Engineer: The target is nucleoside diphosphate kinase from Thermoplasma acidophilum: MTERTLVLLKPDAVKRRLIGRIISRLEDKGLKVVALKFMQMTKDQAENHYSVHRSKPFFKDLVTYITSGPIVAMVLEGPKAIEVVRILAGSTDGSKAQPGTIRGDFSMGIEKNIIHASDSPEAYSHEMPIFFNESEIVEWSYGDEIIY

The starting nanobody, numbered sequentially, is: QVQLVESGGGLVQPGGSLRLSCAASGFEISLYVMTWVRQAPGKGPEWIADISPGGKIHRDDSTKGRFTISRDNAKNTLYLQMTSLKPEDTALYYCTADRVDDGVPPGGYEYRGPGTQVTVSS

Predicted structure:
């Protein structure tokens, strides 16, 4: 049974030149990239992403952070992809994340913690349409499943 | 199970001080934006102050300098130190928690406690 999840490489990951390192970890695990986009979030996109917090005083700070530079958005596919990607990402507090996880190896912080990953199927359903149309999801097969 | 329980309210004279506590269980407050809100009878909720996971604080200007938000992550407890209390500070004070760094399913965006009553009267 295969599943999809949304991943964002946040502005701090991009500014720290971590794009390739993070993507390679996700692919090395066997997750399939089915959508990928280097983008600058618009204010409207960021406000929609954080819309449940629109009335909160910290809302503007969230929007400012996620729009502070370009991001990488992607959809990954694989068995239990939501859980698997969150295991690979590690604990939200990078200073407490286990070595070997993305946050454990690359992050010292909580708020600037390099990667976002959907935490449930419901979260994926809300988040994905902000970044991708359904037509941008690509169906494809691994080449090595065909050999020999 | 997630729970927020406020304490420390009561009756106090004008000019007095109180320290409110908000004890959390079932989650780590260090991962959330923690907020103090007050609500007087017949009025809408009023945002007092919040503290982010990284320690950044927002404060309402009307209580700035009199009310101080803080937290103790080891005790999983949020605090509001109130000084120079005035009759207009009379309200139900409660805390909320919002997670903002990871995806959050609908209906799980906010936790709140039942509140503690603060009454400032001579």
């Amino acid at each position: 049974m295969t599943e999809r999840t949304l991943v964002l490489l946040k502005p701090d990951a991009v500014k720290r030149r971590l794009i390739g390192r993070i993507i390679s970890r996700l692919e090395d695990k066997g997750l399939k990239v089915v959508a990928l986009k280097f983008m600058q979030m618009t204010k409207d996109q960021a406000e929609n992403h954080y819309s449940v917090h629109r009335s909160k005083p910290f809302f503007k700070d969230l929007v400012t952070y996620i729009t502070s530079g370009p991001i990488v958005a992607m959809v990954l596919e694989g068995p239990k992809a939501i859980e698997v990607v969150r295991i690979l990402a590690g604990s939200t507090d990078g200073s407490k994340a286990q070595p070997g996880t993305i946050r454990g190896d690359f992050s010292m912080g909580i708020e600037k913690n390099i990667i976002h990953a959907s935490d449930s199927p419901e979260a994926y359903s809300h988040e994905m349409p902000i970044f991708f149309n359904e037509s941008e999801i690509v169906e494809w097969s691994y080449g090595d499943e065909i050999i020999y | 199970q997630v729970q927020l329980v406020e304490s420390g309210g009561g009756l106090v004279q004008p000019g007095g001080s109180l320290r409110l506590s908000c004890a959390a269980s079932g989650f780590e407050i260090s991962l959330y934006v923690m907020t103090w809100v007050r609500q007087a009878p017949g009025k809408g909720p009023e945002w007092i102050a919040d503290i982010s996971p990284g320690g950044k604080i927002h404060r309402d200007d009307s209580t700035k300098g009199r009310f101080t938000i803080s937290r103790d992550n080891a005790k999983n407890t949020l605090y509001l130190q109130m000084t120079s209390l005035k009759p207009e500070d009379t309200a139900l004070y409660y805390c909320t928690a919002d997670r903002v760094d990871d995806g959050v399913p609908p209906g799980g965006y906010e936790y709140r406690g039942p509140g503690t009553q603060v009454t400032v009267s001579s």

Analyst: All structures and binding changes here are computed predictions, not laboratory measurements.

Engineer: What do Gly103Phe and Pro105Ser do together in the binder's CDR3?

Analyst: Predicted binding is about unchanged, so the starting design remains the baseline. Glycine only grazes the target, whereas phenylalanine packs against target Leu8, Lys10, His49, Tyr50, Ile66 and His116. Position 105 makes little contact either way. The pose shifts, which may offset the added packing.

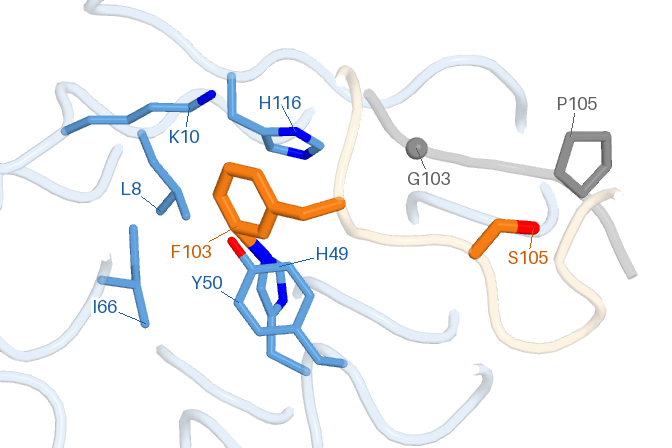
Gly103Phe and Pro105Ser near target Leu8, Tyr50 and His116, with the old binder overlaid on the new pose, old side chains gray, new ones orange and target residues blue. In every panel, a dashed line is a polar contact in that particular model; a bond that most other predictions lack is treated as absent in the text.

Engineer: And Pro106Asn, further along CDR3?

Analyst: The predicted effect is neutral, and the baseline stays. Proline brushes target Glu122, while asparagine hydrogen-bonds to target His126, apparently for no net benefit.

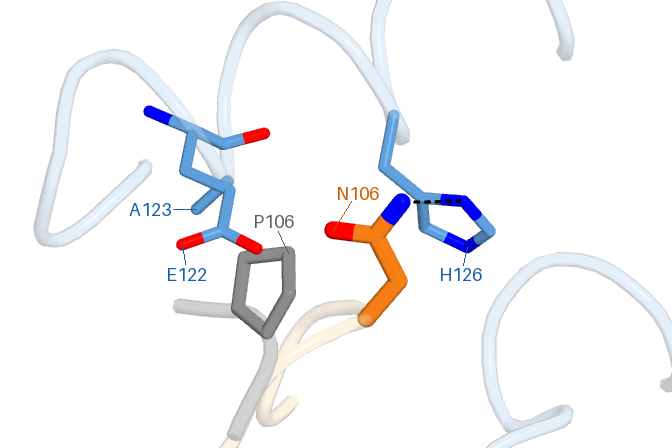
Pro106Asn near target Glu122 and His126, with the old binder overlaid.

Engineer: What about Pro105Ser alone?

Analyst: Predicted binding is essentially unchanged, so the edit is not kept. Serine replaces proline's glancing contacts with a backbone hydrogen bond to target Asp119, but binder Asp98 loses its packing against target His53.

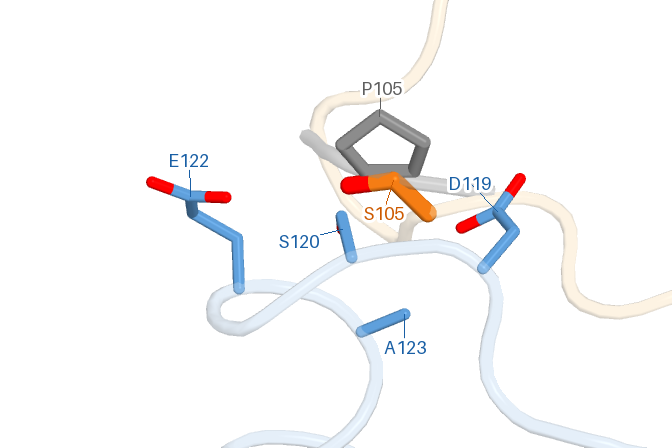
Pro105Ser beside target Asp119 and Ser120.

Engineer: How does Asp101Tyr in CDR3 fare?

Analyst: It is predicted to stabilize the complex, and this mutant becomes the baseline. Aspartate makes backbone hydrogen bonds to target Lys10 and His116. Tyrosine makes one to target Asn113 instead and packs against target Leu62, Ile110 and Glu111. An aromatic ring probably suits this partly hydrophobic surface better than a small charged group.

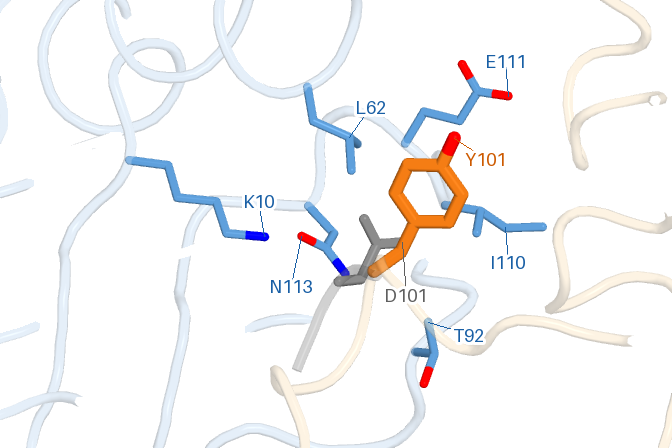
Asp101Tyr among target Leu62, Ile110, Glu111 and Asn113.

Engineer: What about Val33Tyr in CDR1 with Asp50Ile in CDR2?

Analyst: Predicted binding is reduced, so both are dropped. Tyrosine keeps valine's contact with target Phe58 and adds Leu62, while isoleucine packs against target Pro57 and Phe58, which aspartate hardly reaches. However, the pose shifts, and binder Pro53 and Gly54 lose contacts with target Glu111. The added bulk may displace CDR2, though neither edit can be blamed alone.

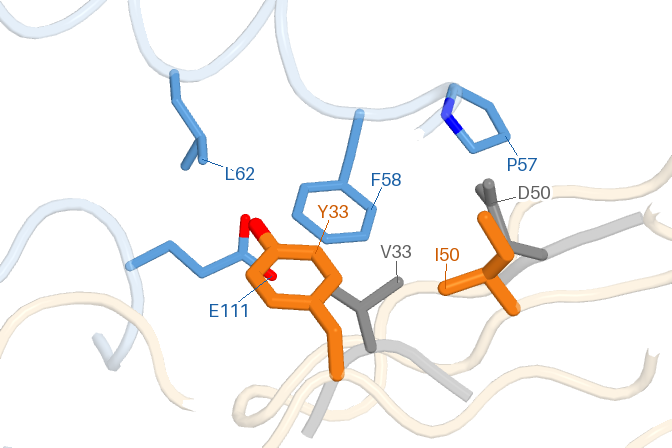
Val33Tyr and Asp50Ile near target Pro57, Phe58 and Leu62.

Engineer: And Val100Ile with Gly103Phe in CDR3?

Analyst: The predicted effect is strongly negative, and the baseline holds. Binder Val100 nestles against target His53, Phe58 and Leu62, while Gly103 makes only faint contact. The mutant has no reliable pose. Crowding is plausible, but Gly103Phe is tolerated in the earlier pairing, so the cause is uncertain.

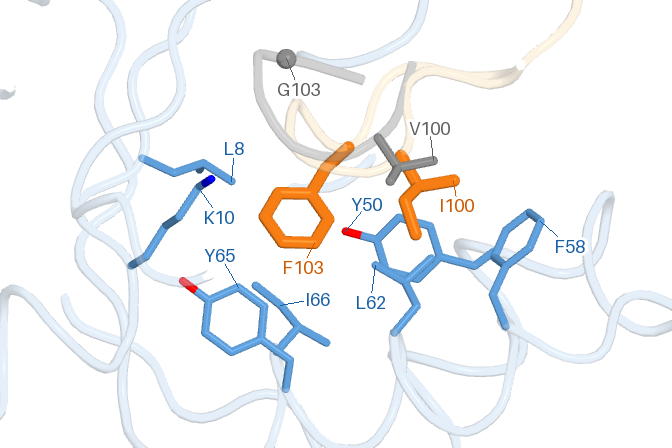
Val100Ile and Gly103Phe near target Tyr50, Phe58 and Leu62, with the old binder overlaid.

Engineer: What does Leu31Arg do in CDR1?

Analyst: It is predicted to destabilize the complex greatly and is discarded. Leucine rests against target Ile110, a hydrophobic contact that a charged side chain probably suits poorly. The mutant's pose is too uncertain to confirm that.

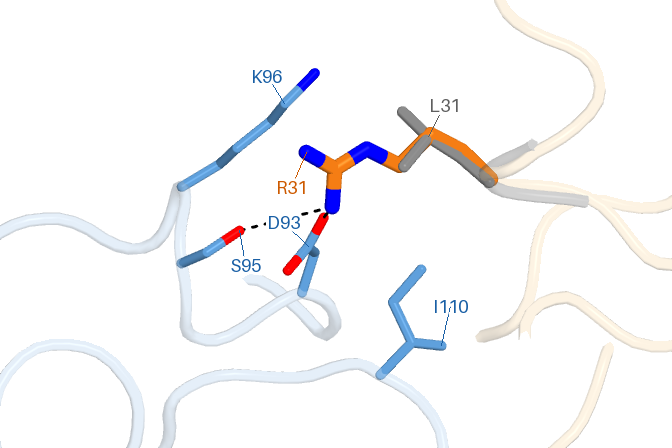
Leu31Arg near target Asp93, Lys96 and Ile110, with the old binder overlaid.

Engineer: How about His58Ile in CDR2?

Analyst: The predicted effect is negative, so histidine stays. Both side chains pack against target Pro57 and Phe58, but isoleucine cannot make histidine's hydrogen bond to target Asp61, which likely contributes to the loss.

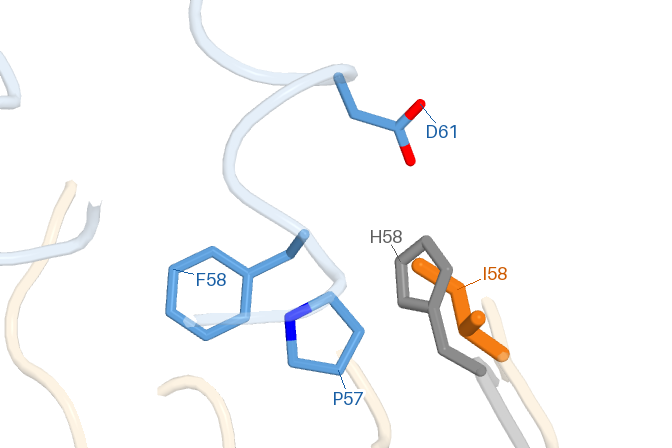
His58Ile beside target Pro57, Phe58 and Asp61.

Engineer: And His58Asn?

Analyst: Predicted binding is sharply reduced, and histidine stays again. There is no dependable pose to interpret. Since asparagine can form hydrogen bonds, polarity alone seems insufficient; histidine may offer the reach for both packing and bonding.

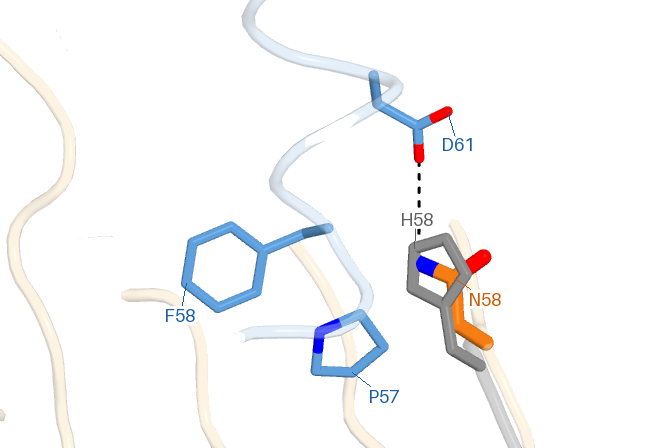
His58Asn with target Pro57, Phe58 and Asp61.

Engineer: What does Pro106Asn do now that the binder carries Tyr101?

Analyst: Predicted binding is again about unchanged, and proline is retained. Here it packs against target Glu122 and Ala123, whereas asparagine finds no consistent partner. Gains elsewhere, including a salt bridge from binder Glu28 to target Lys96, may compensate.

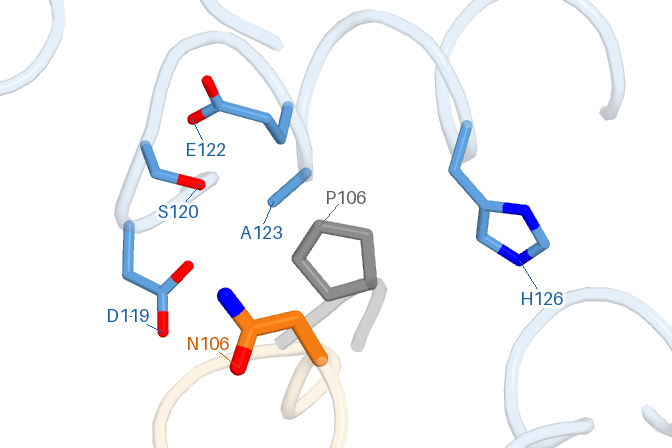
Pro106Asn near target Glu122, Ala123 and His126.

Engineer: What about Pro53Lys in CDR2?

Analyst: The predicted effect is strongly negative, so the baseline stands. Proline lies against target Ile110 and Glu111. Lysine might seem a partner for that glutamate, but the mutant cannot be placed with confidence. Perhaps its long side chain does not fit.

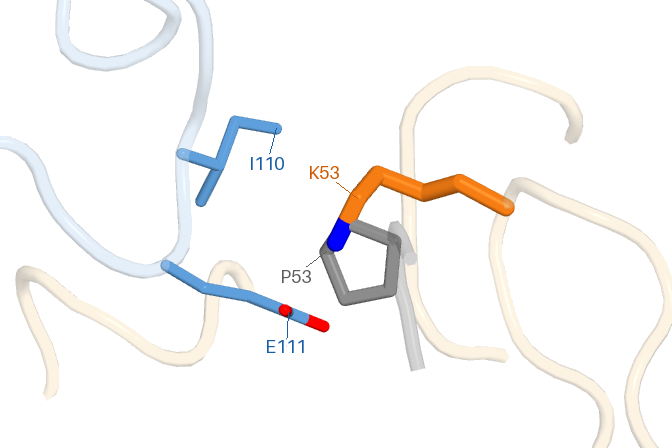
Pro53Lys beside target Ile110 and Glu111.

Engineer: And Ser30Arg in CDR1 with Gly108Glu in CDR3?

Analyst: Predicted binding is improved, and both edits enter the baseline. Serine only skims target Ile110, while arginine forms a salt bridge with target Asp93 and packs against it and Lys96, despite that lysine's like charge. Position 108 goes from grazing target Val52 to having no stable contact. The salt bridge is a plausible explanation, but no mutant separates the two edits.

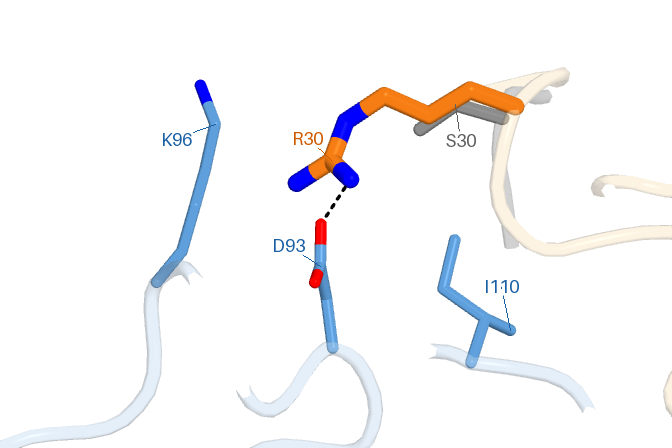
Ser30Arg near target Asp93, Lys96 and Ile110.

Engineer: How does Pro53Ser fare?

Analyst: The predicted effect is neutral, so proline stays. Serine preserves the packing against target Ile110 and Glu111 and adds a backbone hydrogen bond to the latter, though binder Pro106 and Tyr109 lose some packing. Set beside lysine, this suggests that the position needs a compact residue.

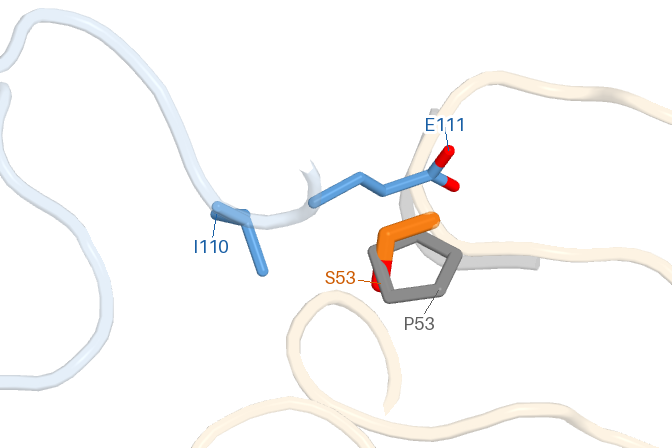
Pro53Ser beside target Ile110 and Glu111.

Engineer: What about Lys56Asn in CDR2 with Arg99Asn in CDR3?

Analyst: The pair is predicted to destabilize the complex and is dropped. Binder Lys56 forms a salt bridge with target Asp61, as binder Arg99 does with target Asp119. The neutral asparagines lose both, although position 99 keeps its backbone hydrogen bond to target His53. That loss probably outweighs any relief of repulsion from target Arg86.

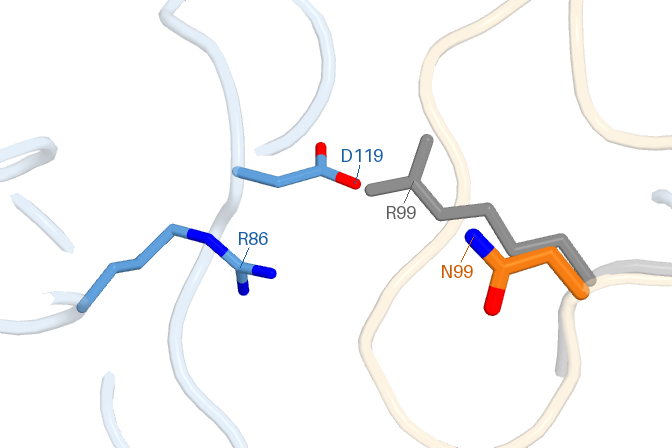
Arg99Asn near target Arg86 and Asp119.

Engineer: What happens with the reversal, Tyr101Asp?

Analyst: Predicted binding is reduced, so tyrosine remains. Aspartate hydrogen-bonds to target Lys10 and Thr92 but gives up the packing against target Ile110 and Glu111 and the backbone bond to Asn113. Both directions of this edit suggest that the ring's packing matters.

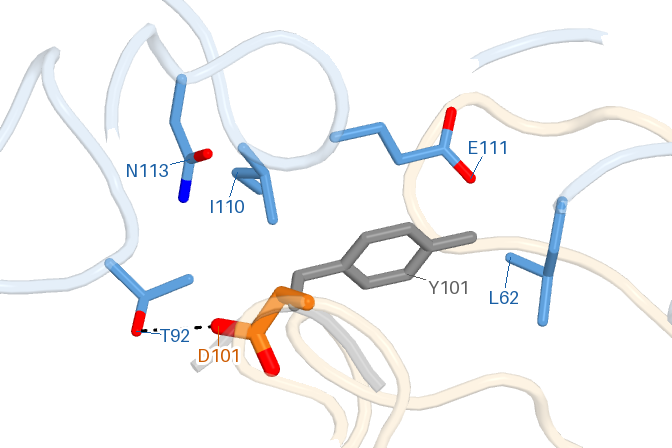
Tyr101Asp among target Thr92, Ile110, Glu111 and Asn113.

Engineer: And Pro105Ser on the current baseline?

Analyst: The predicted effect is positive, and the edit is kept. Proline simply packs against target Asp119, while serine makes a backbone hydrogen bond to it and another hydrogen bond to target Ser120. That second bond is absent from the earlier Pro105Ser mutants, which may explain why the edit helps only here.

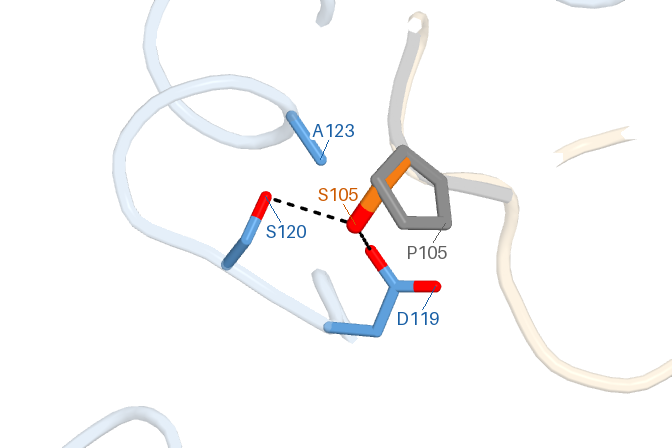
Pro105Ser beside target Asp119, Ser120 and Ala123.

Engineer: What do Leu31Gln in CDR1 and Arg99His in CDR3 do?

Analyst: Predicted binding is greatly reduced, and neither is kept. Both new side chains hydrogen-bond to target Thr92, but leucine's packing against target Ile110 and arginine's salt bridge to target Asp119 disappear. Binder His58 also loses its bond to target Asp61. The new polar contacts appear to be poor substitutes, though each edit's share is unknown.

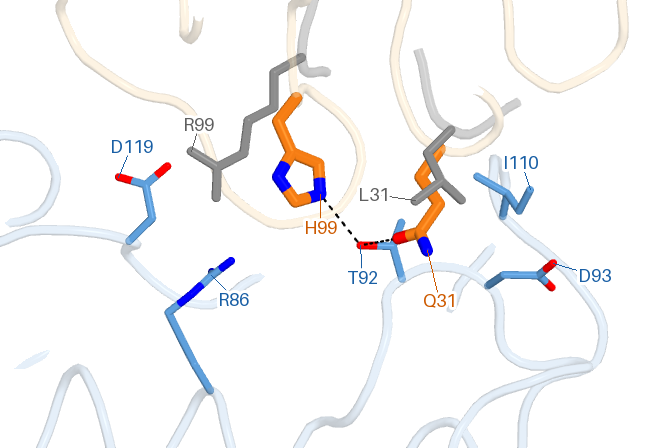
Leu31Gln and Arg99His near target Thr92, Ile110 and Asp119.

Engineer: Which design comes out best overall?

Analyst: The one carrying Ser30Arg, Asp101Tyr, Pro105Ser and Gly108Glu, whose predicted binding is greatly improved over the start, with a confidently modelled interface: QVQLVESGGGLVQPGGSLRLSCAASGFEIRLYVMTWVRQAPGKGPEWIADISPGGKIHRDDSTKGRFTISRDNAKNTLYLQMTSLKPEDTALYYCTADRVYDGVSPGEYEYRGPGTQVTVSS

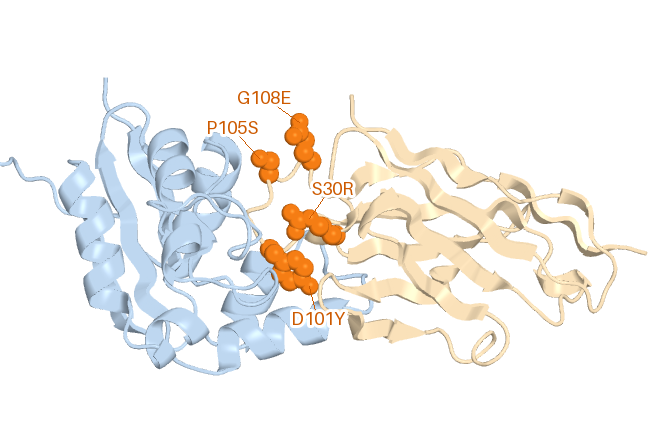
The final complex, with the target pale blue, the binder pale orange and the side chains that differ from the start as orange spheres.

Engineer: So what does this target want from a binder?

Analyst: The predictions favor hydrophobic packing in two places. Target Ile110 takes the binder's Leu31, aromatic Tyr101 and a compact proline or serine at 53. Target Phe58 takes binder Val33, Val100 and His58, whose ring also hydrogen-bonds to target Asp61.

Around these, they favor positive side chains at binder positions 30, 56 and 99, facing target Asp93, Asp61 and Asp119, although that evidence comes from paired edits. Serine at 105 appears useful when it reaches target Ser120. Binder Asp98 and Glu110 pair with target Lys56, and binder Asp102 with target Arg86 and Arg103, but no edit tests them.

The predictions argue against arginine at binder position 31, lysine at 53, and isoleucine or asparagine at 58. They also disfavor adding bulk at 33 and 50 together, or at 100 and 103 together.